Q: The target is the calponin-homology (CH) domain-containing protein from Amphimedon queenslandica, and the binder is a small designed protein. The structures and binding effects discussed here are all computed predictions, not measurements.
Target sequence: MDGPDNLLETQAGRSALRVTTTAYTKWINAHFKAAGEEELTDLFNDLRDGSKLMTLIEILTGTKLVREKGKTRNHHMINITTVIDFLQSKEKIDLVGITSSGIADGNQTLTLGLIWKLILRYQVLIIT
Starting binder: MDYEKMTVEELKKENEKLLKELLKKTDPKRQKYYRKIYEIYKNSDDKEDWQSQAVFFDQYLKAQ

A model of the two together, with the target as the first chain:
């Protein structure tokens, strides 16, 4: 009877999660392929370090982002925070509830939510 | 709707239904975009392509 947790524990909810994950991965990979970047194979794990997310943003916006070179979780969170700050301040995208820690941890709901915000904002780029 | 359990034929029919609904509810610029998405996949043999298209059309329709 209660909230989103029940959806993740049902077969229908898990099925929707898989199909949505595939759809969003294909969307990102169309952009990566066109830009000559290595395609993602595991959406939630591949975006945890923030570097591929930065690459996506640079492709979508034509801007350049400064990356942290280290490999620790703190470096990953700094990279993701840079992306979130850029999207909110420069692109004016509402990312309330999406945290750098959630993305760095591979949180499926937060990761898909972030990608959907990007799809809505940049959807027409695929058609050109 | 559980797109993972649908056959390719069922997915094709669902995508045509979703596209028709989208075209009724959107401006001409977005209609052109949705038609181009449909054209990209209409000859695909890949079930995942049809599932992915249904996800996008369903979500775009909900965002109207």
């Amino acid at each position: 009877m209660d909230g989103p947790d029940n959806l993740l524990e049902t077969q229908a909810g898990r099925s929707a999660l898989r199909v949505t994950t595939t759809a969003y991965t294909k969307w990102i990979n169309a952009h990566f392929k066109a830009a000559g970047e290595e395609e993602l194979t595991d959406l939630f794990n591949d975006l945890r370090d923030g570097s591929k997310l930065m690459t996506l943003i640079e492709i979508l916006t034509g801007t350049k982002l400064v990356r942290e070179k280290g490999k620790t979780r703190n470096h990953h969170m700094i990279n993701i925070t840079t992306v979130i700050d850029f999207l909110q301040s420069k692109e004016k995208i509402d990312l309330v509830g999406i945290t750098s820690s959630g993305i760095a941890d591979g949180n499926q709901t937060l990761t898909l939510g972030l990608i959907w915000k990007l799809i809505l904002r940049y959807q027409v780029l695929i058609i050109t | 709707m559980d797109y993972e359990k649908m056959t390719v034929e069922e997915l094709k029919k669902e995508n045509e239904k979703l596209l028709k609904e989208l075209l009724k509810k959107t401006d001409p610029k977005r209609q052109k975009y949705y038609r181009k998405i449909y054209e990209i996949y209409k000859n695909s043999d890949d079930k995942e392509d049809w599932q992915s298209q249904a996800v996008f059309f369903d979500q775009y329709l909900k965002a109207q």
The first mutant carries tyrosine in place of Glu4 and aspartate in place of Lys5, both in the binder's N-terminal loop. How does it fare?

A: Predicted binding is greatly reduced, so the starting design remains the running best. Glu4 forms a salt bridge with the target's Arg18 and a hydrogen bond to its Ser15. Tyr4 still packs against both and hydrogen-bonds to Arg18, but it has no charge to pair with that arginine, which may be the cost. Residue 5 has no steady contact in either version, and the two substitutions aren't separated.

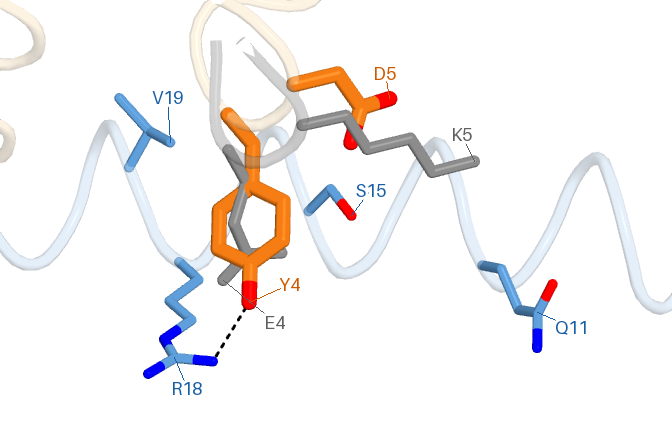
Tyrosine in place of Glu4 and aspartate in place of Lys5, with the old side chains gray, the new ones orange and the target's Gln11, Ser15, Arg18 and Val19 blue. These views use one predicted model apiece and draw its polar contacts as dashes; the text follows the consensus of the predictions, so the two can differ.

Q: Next, methionine replaces Ile37 in helix 2 and alanine replaces Ser52 in helix 3. What happens?

A: The modelled interaction gets stronger, and both substitutions are carried forward. Residue 37 has no steady target contact before or after. Residue 52 packs against the target's Ala23 either way, and a nonpolar alanine plausibly suits that neighbour better than a polar serine. The contacts alone don't prove it, and the pair was tested together.

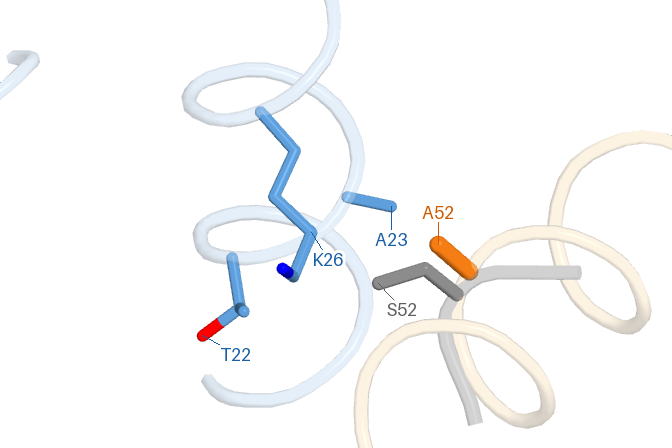
Alanine in place of Ser52, near the target's Thr22, Ala23 and Lys26.

Q: With Met37 and Ala52 in place, what if arginine replaces Glu4 and aspartate replaces Glu48, at the start of helix 3?

A: This mutant scores far below the running best, which stays as it was. Before the change, Glu4 pairs with the target's Arg18 and Glu48 packs on its Thr22. Afterwards the prediction doesn't settle on a reliable placement, so no new contacts can be read. Arg4 would bring positive charge towards Arg18, a likely source of repulsion, though the shorter Asp48 may contribute too.

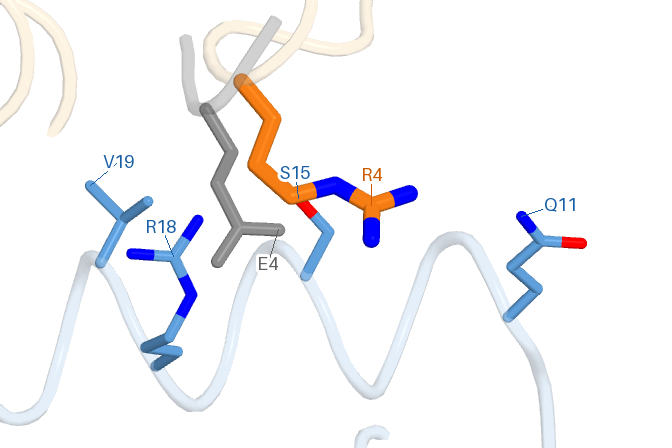
Arginine in place of Glu4, near the target's Gln11, Ser15, Arg18 and Val19.

Q: What about tyrosine in place of Glu48 together with threonine in place of Val55, both in helix 3?

A: The combination is predicted to be severely damaging and is dropped. Val55 packs on the target's Val19, Thr20 and Ala23, while Glu48 rests against Thr22. Threonine is close to valine in size but more polar, and tyrosine is bulkier than glutamate and uncharged; either change could hurt. The binder's position becomes uncertain, so the model can't say which matters more.

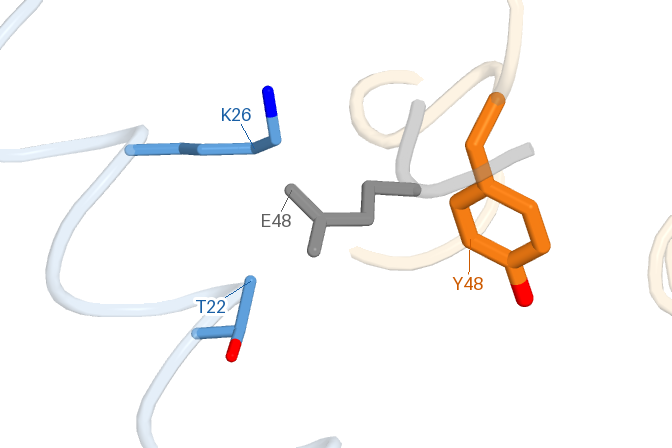
Tyrosine in place of Glu48, laid onto the earlier design's pose beside the target's Thr22 and Lys26.

Q: Suppose isoleucine replaces Glu4 and lysine replaces Glu48. Does the running best change?

A: No, predicted binding falls sharply. The mutant removes negative charge at both sites, giving up Glu4's salt bridge with the target's Arg18 and placing a positive residue at 48, in a region that includes the target's Lys26. Lost attraction and added repulsion are plausible reasons. Again, there is no dependable pose from which to read replacement contacts.

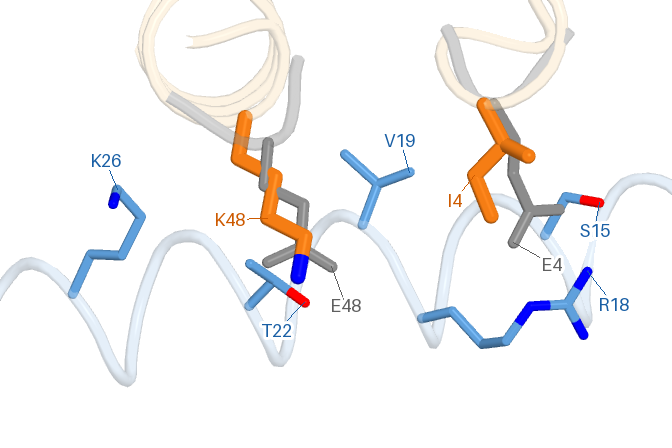
Isoleucine in place of Glu4 and lysine in place of Glu48, with the target's Ser15, Arg18, Val19, Thr22 and Lys26.

Q: Further along helix 3, valine replaces Gln51 and methionine replaces Gln59. Is the extra nonpolar surface useful?

A: Not according to the prediction: this pair is expected to impair binding strongly, and neither is kept. Val51 packs on the target's Val19, where Gln51 makes only marginal contact. Met59 keeps the packing on Tyr24 and Trp116 and adds Ile119 and Leu120, but loses Gln59's hydrogen bond to Tyr24. Elsewhere, Asp46 loses its salt bridge with Lys26. Lost polar contacts may outweigh the added packing.

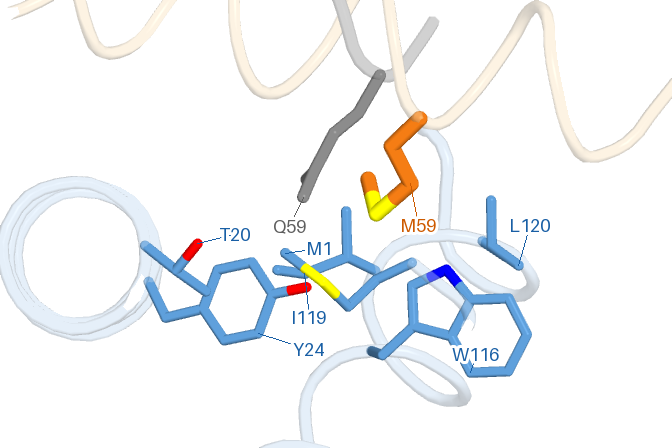
Methionine in place of Gln59, with the target's Met1, Thr20, Tyr24, Trp116, Ile119 and Leu120.

Q: Now a single substitution: asparagine in place of Asp49, in helix 3. How much does that change?

A: A great deal. The modelled interaction becomes far weaker, and Asp49 stays. Aspartate forms a salt bridge with the target's Lys26; asparagine, similar in size but neutral, has only slight contact with it. The binder also shifts, and Glu48 loses its packing on Thr22. Since nothing else was altered, the result suggests that the negative charge at 49 matters.

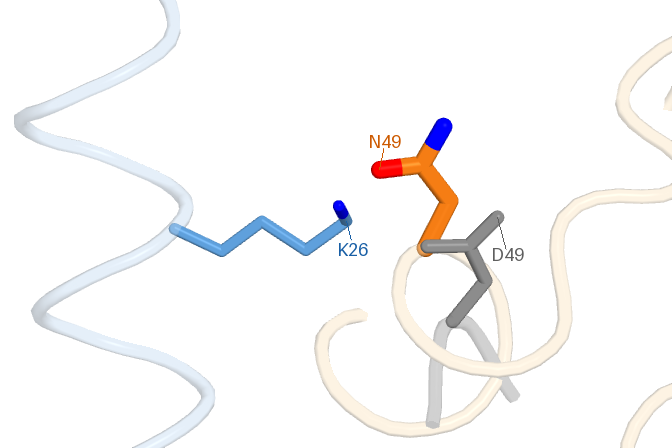
Asparagine in place of Asp49, beside the target's Lys26.

Q: Glycine in place of Arg30, in helix 2, is also tried alone. Does it matter at a site without a steady target contact?

A: Yes, predicted binding drops by a wide margin, and Arg30 is retained. Neither side chain has a steady contact, yet the whole binder moves. Glycine makes helices more flexible, so a less stable helix 2 is a possible cause, but the contacts themselves don't explain the result.

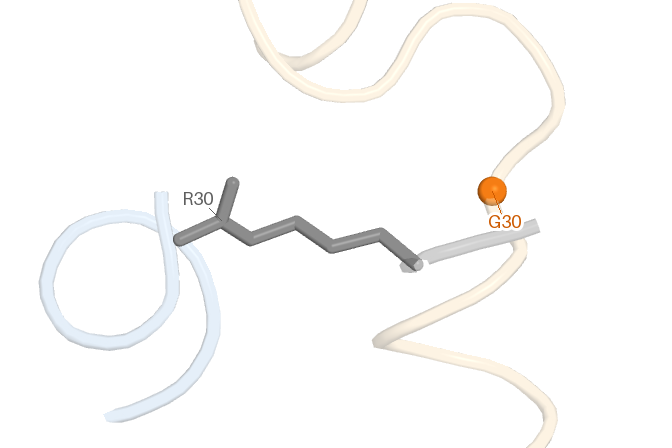
Glycine in place of Arg30, with the old binder laid onto the new pose and no target residue close enough to be drawn.

Q: And methionine in place of Ile40, also in helix 2?

A: Predicted binding is essentially unchanged, and the running best keeps Ile40. Neither residue has a steady target contact, and both are nonpolar, which fits a tolerated swap.

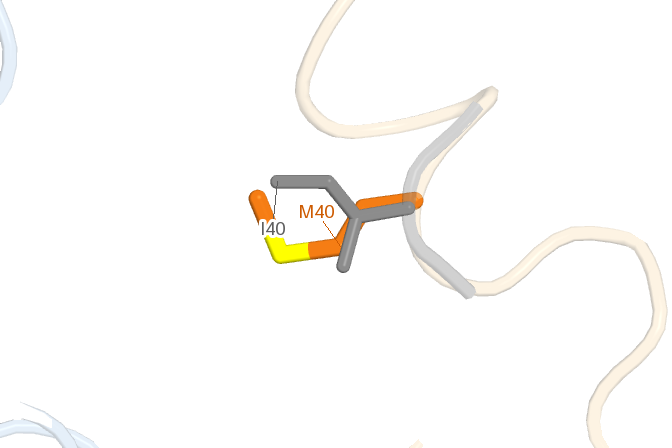
Methionine in place of Ile40, with no target residue close enough to be drawn.

Q: Back at position 52 in helix 3, glycine replaces Ala52. Can the side chain be smaller still?

A: The model says no: the mutant scores far below the running best. Ala52 packs on the target's Ala23, whereas glycine, having no side chain, hardly reaches it. Val55 also loses its packing on Val19 and Ala23. Glu48 gains a salt bridge with Lys26, but that evidently doesn't compensate. Ala52 remains.

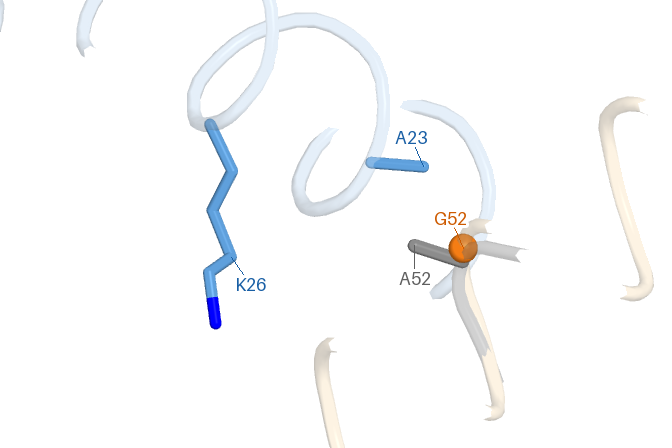
Glycine in place of Ala52, near the target's Ala23 and Lys26.

Q: What if tyrosine replaces Asp46, in the loop before helix 3, while glutamate replaces Asp49?

A: The pair is predicted to be highly damaging, so both aspartates stay. Each forms a salt bridge with the target's Lys26. Tyr46 has no steady contact, and Glu49, though still negative, makes only slight contact with that lysine. Glu48 picks up a salt bridge with it instead. Losing the original charge pairs is a plausible reason, but the two changes can't be told apart.

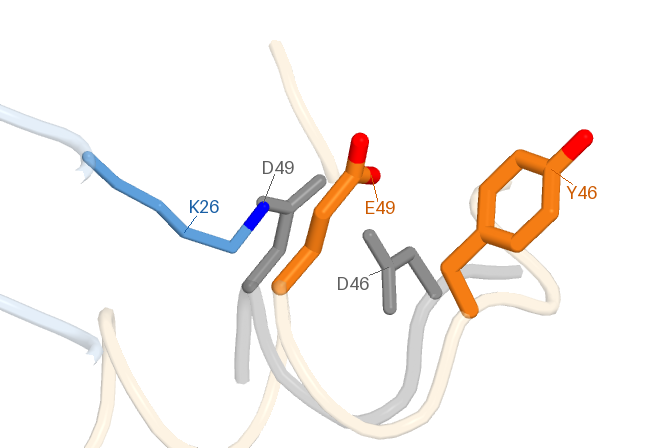
Tyrosine in place of Asp46 and glutamate in place of Asp49, around the target's Lys26.

Q: Near the end of helix 3, phenylalanine replaces Tyr60 as a single substitution. What does removing the hydroxyl do?

A: It is predicted to improve binding, and Phe60 joins the running best. Tyr60 packs on the target's Trp116 and Leu120; Phe60 keeps both and adds Ile119 and Gln123. The less polar ring probably suits this largely nonpolar patch better. In helix 2, Tyr34 also gains a hydrogen bond to Gln123, and Lys36 packs on Ile126.

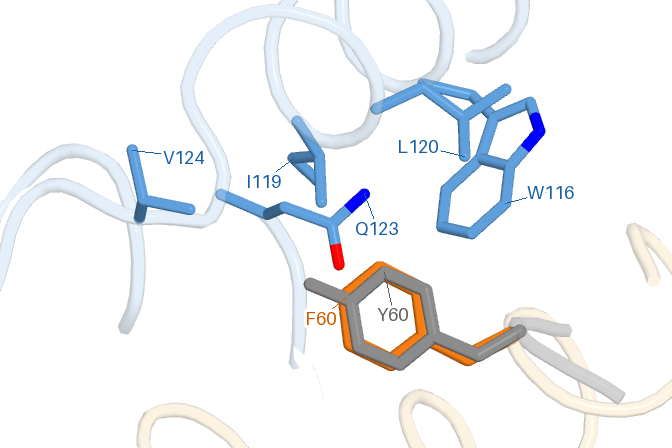
Phenylalanine in place of Tyr60, with the target's Trp116, Ile119, Leu120, Gln123 and Val124.

Q: On that new background, methionine replaces Ile40 again, this time with leucine in place of Phe56 in helix 3. What is the result?

A: Predicted binding is improved, and both substitutions are adopted. Leu56 keeps Phe56's packing on the target's Ala23, Tyr24 and Ile119 but gives up Trp27. Tyr33 now hydrogen-bonds to Trp27, and Arg30 packs on Gln123. A smaller nonpolar residue at 56 may allow a better overall fit. Methionine at 40 was neutral earlier, which points towards Leu56 without proving its role.

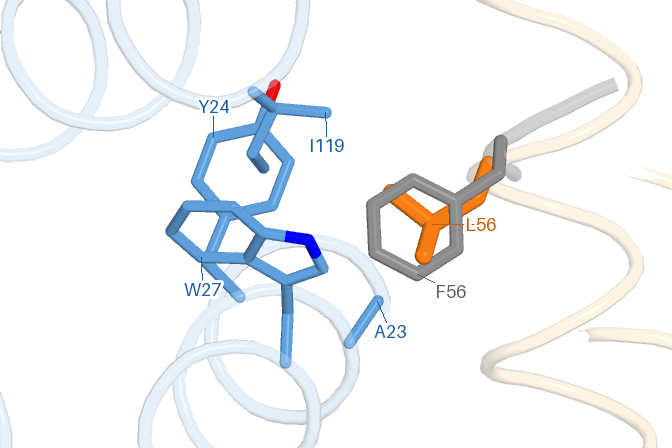
Leucine in place of Phe56, with the target's Ala23, Tyr24, Trp27 and Ile119.

Q: The running best now has Met37, Met40, Ala52, Leu56 and Phe60. What about isoleucine in place of Tyr34, in helix 2, and methionine in place of Ala63, at the end of helix 3?

A: Predicted binding is reduced, and the mutant is set aside. Ile34 can't replace Tyr34's hydrogen bond to the target's Gln123. Met63 packs on Trp116 and Leu120, which Ala63 only grazes, yet Tyr33 loses its hydrogen bond to Trp27. The lost polar contacts may explain the decline, but the pair leaves the blame unassigned.

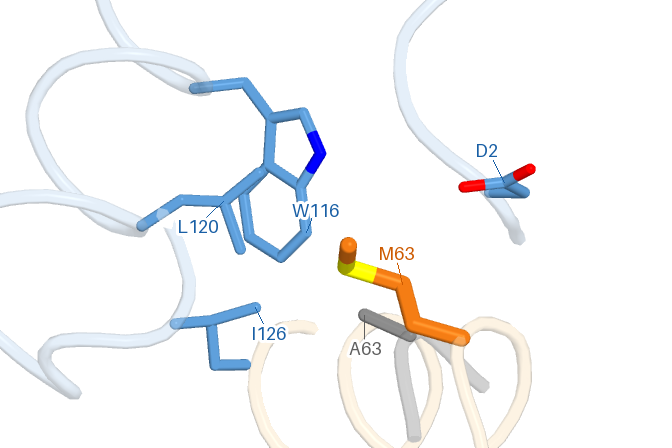
Methionine in place of Ala63, with the target's Asp2, Trp116, Leu120 and Ile126.

Q: Valine then replaces Asp2, in the N-terminal loop, and phenylalanine replaces Gln59. Does an aromatic ring work at 59?

A: Not in this combination, which is predicted to be far worse than the running best. Val2 loses Asp2's hydrogen bond to the target's Ser15, and Phe59 loses Gln59's hydrogen bond to Tyr24 while adding contact with Ile119 and Leu120. The binder shifts, too. Swapping polar contacts for nonpolar ones seems unfavorable here, though the two sites aren't separated.

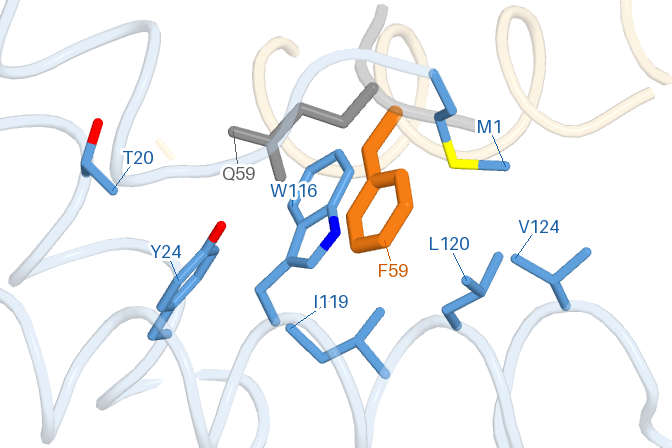
Phenylalanine in place of Gln59, with the target's Met1, Thr20, Tyr24, Trp116, Ile119, Leu120 and Val124.

Q: Glutamate in place of Asp2 keeps the charge, and phenylalanine in place of Leu56 restores the earlier ring. How does that pair do?

A: The modelled interaction gets weaker, so Asp2 and Leu56 remain. Glu2 packs on the target's Ala12 but loses the hydrogen bond to Ser15. Phe56 regains Trp27, while Tyr33 loses its hydrogen bond to that same residue. The bulkier ring may disturb the fit, which agrees with the earlier gain, but Glu2 could share the blame.

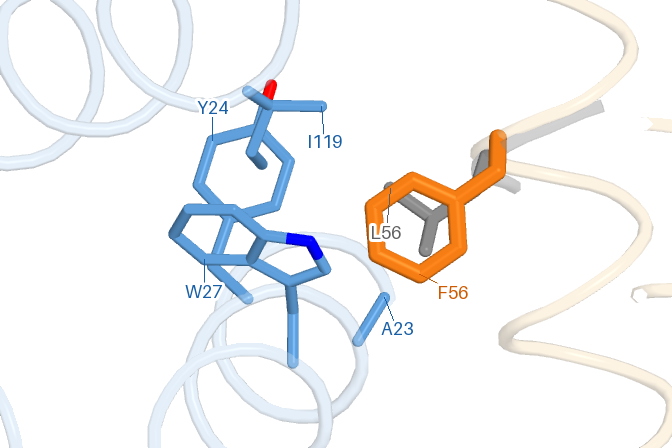
Phenylalanine in place of Leu56, with the target's Ala23, Tyr24, Trp27 and Ile119.

Q: Glu48 has so far been changed only alongside other residues. What does isoleucine in its place do alone?

A: It is predicted to be severely damaging, and Glu48 is kept. Glutamate packs on the target's Thr22; with isoleucine, the model no longer finds a trustworthy placement. Loss of negative charge near Lys26 is one possible reason, although Glu48 forms no salt bridge in the running best.

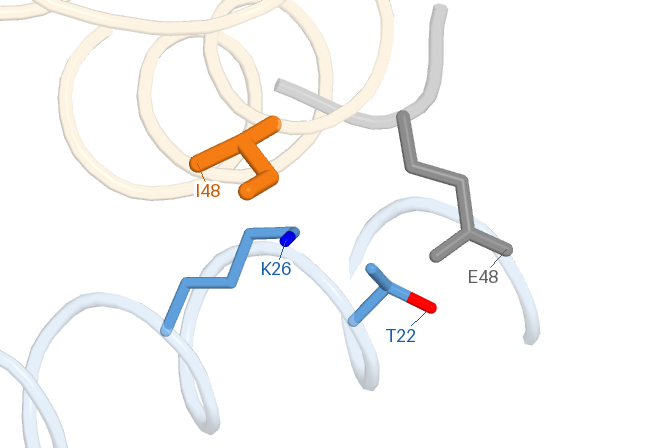
Isoleucine in place of Glu48, laid onto the earlier design's pose near the target's Thr22 and Lys26.

Q: In helix 2, what does asparagine in place of Lys32 change?

A: Almost nothing: the substitution is tolerated, but it brings no gain and isn't adopted. Both side chains make only marginal contact with the target's Ile126. Tyr33 loses its packing on that residue, apparently at little predicted cost.

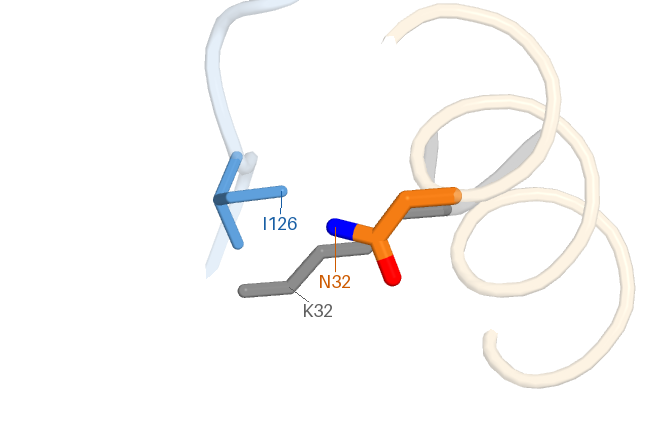
Asparagine in place of Lys32, near the target's Ile126.

Q: Finally, histidine replaces Tyr33 in helix 2 and alanine replaces Gln59 in helix 3. Can smaller side chains serve at both places?

A: The prediction is strongly against it, and the running best stands. His33 hydrogen-bonds to the target's Gln123 but loses the bond to Trp27 and the packing on Val124 and Leu125. Ala59 still touches Trp116 but loses both the packing and the hydrogen bond to Tyr24. The reduced contact is a likely cause, with the shares of the two changes unknown.

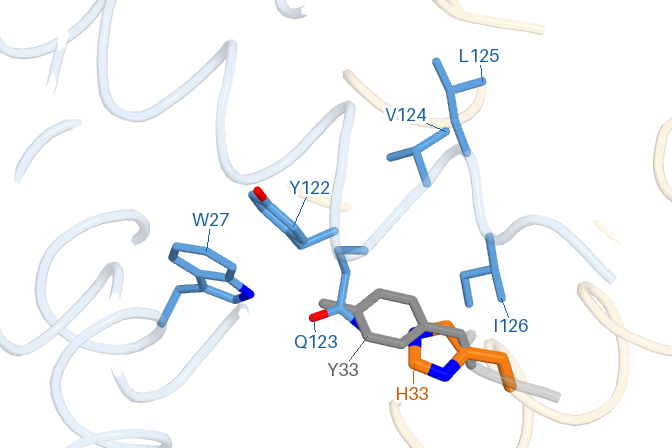
Histidine in place of Tyr33, with the target's Trp27, Tyr122, Gln123, Val124, Leu125 and Ile126.

Q: Which design is the overall best?

A: It is the one with Met37, Met40, Ala52, Leu56 and Phe60, and it is predicted to bind far better than the start.
Final binder: MDYEKMTVEELKKENEKLLKELLKKTDPKRQKYYRKMYEMYKNSDDKEDWQAQAVLFDQFLKAQ

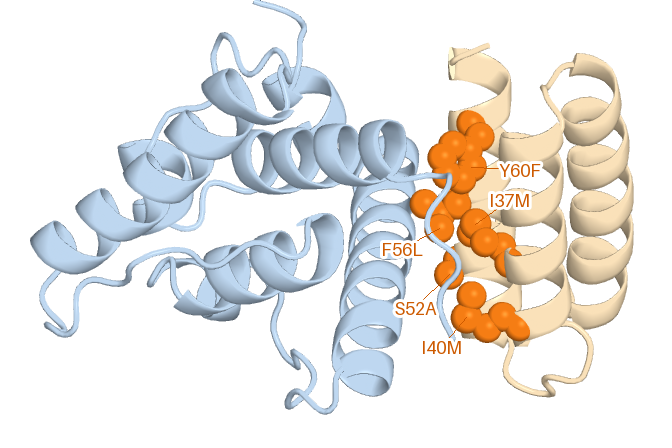
The whole final complex, with the target pale blue, the binder pale orange and the side chains that differ from the start shown as orange spheres.

Q: What, then, does this target want from a binder?

A: The predictions favor negative charge facing the target's basic residues. Asp49, paired with Lys26, has the clearest support: neutral asparagine alone is strongly damaging. Glu48 also looks essential, since isoleucine alone is, too, though its role is less obvious from its contacts. Glu4, which pairs with Arg18, is worth keeping; every replacement tried there does badly, but always with a second change. Asp2 and Asp46 deserve the same caution.

In the middle of helix 3, small and nonpolar is favored. Position 52 wants alanine: glycine is clearly too small, while the advantage over serine is less certain. Val55 packs well on Val19 and Ala23, and leucine looks better than phenylalanine at 56, though neither point was isolated. At 60, phenylalanine is favored over tyrosine, beside Trp116 and Ile119.

Some polar groups still matter. Gln59 joins packing to a hydrogen bond with Tyr24, and methionine, phenylalanine and alanine all lose that bond in mutants that do far worse, each with a partner change. In helix 2, Tyr33 and Tyr34 offer aromatic surface and hydrogen bonds near Trp27 and Gln123; their replacements fare worse, again in pairs. Glycine at 30 is best avoided, whereas positions 32 and 40 tolerate the single changes tried.

The main things to avoid are losing acidic residues near Lys26 and Arg18, and trading a hydrogen bond for more nonpolar contact without checking the whole interface. Extra packing alone doesn't ensure a better prediction.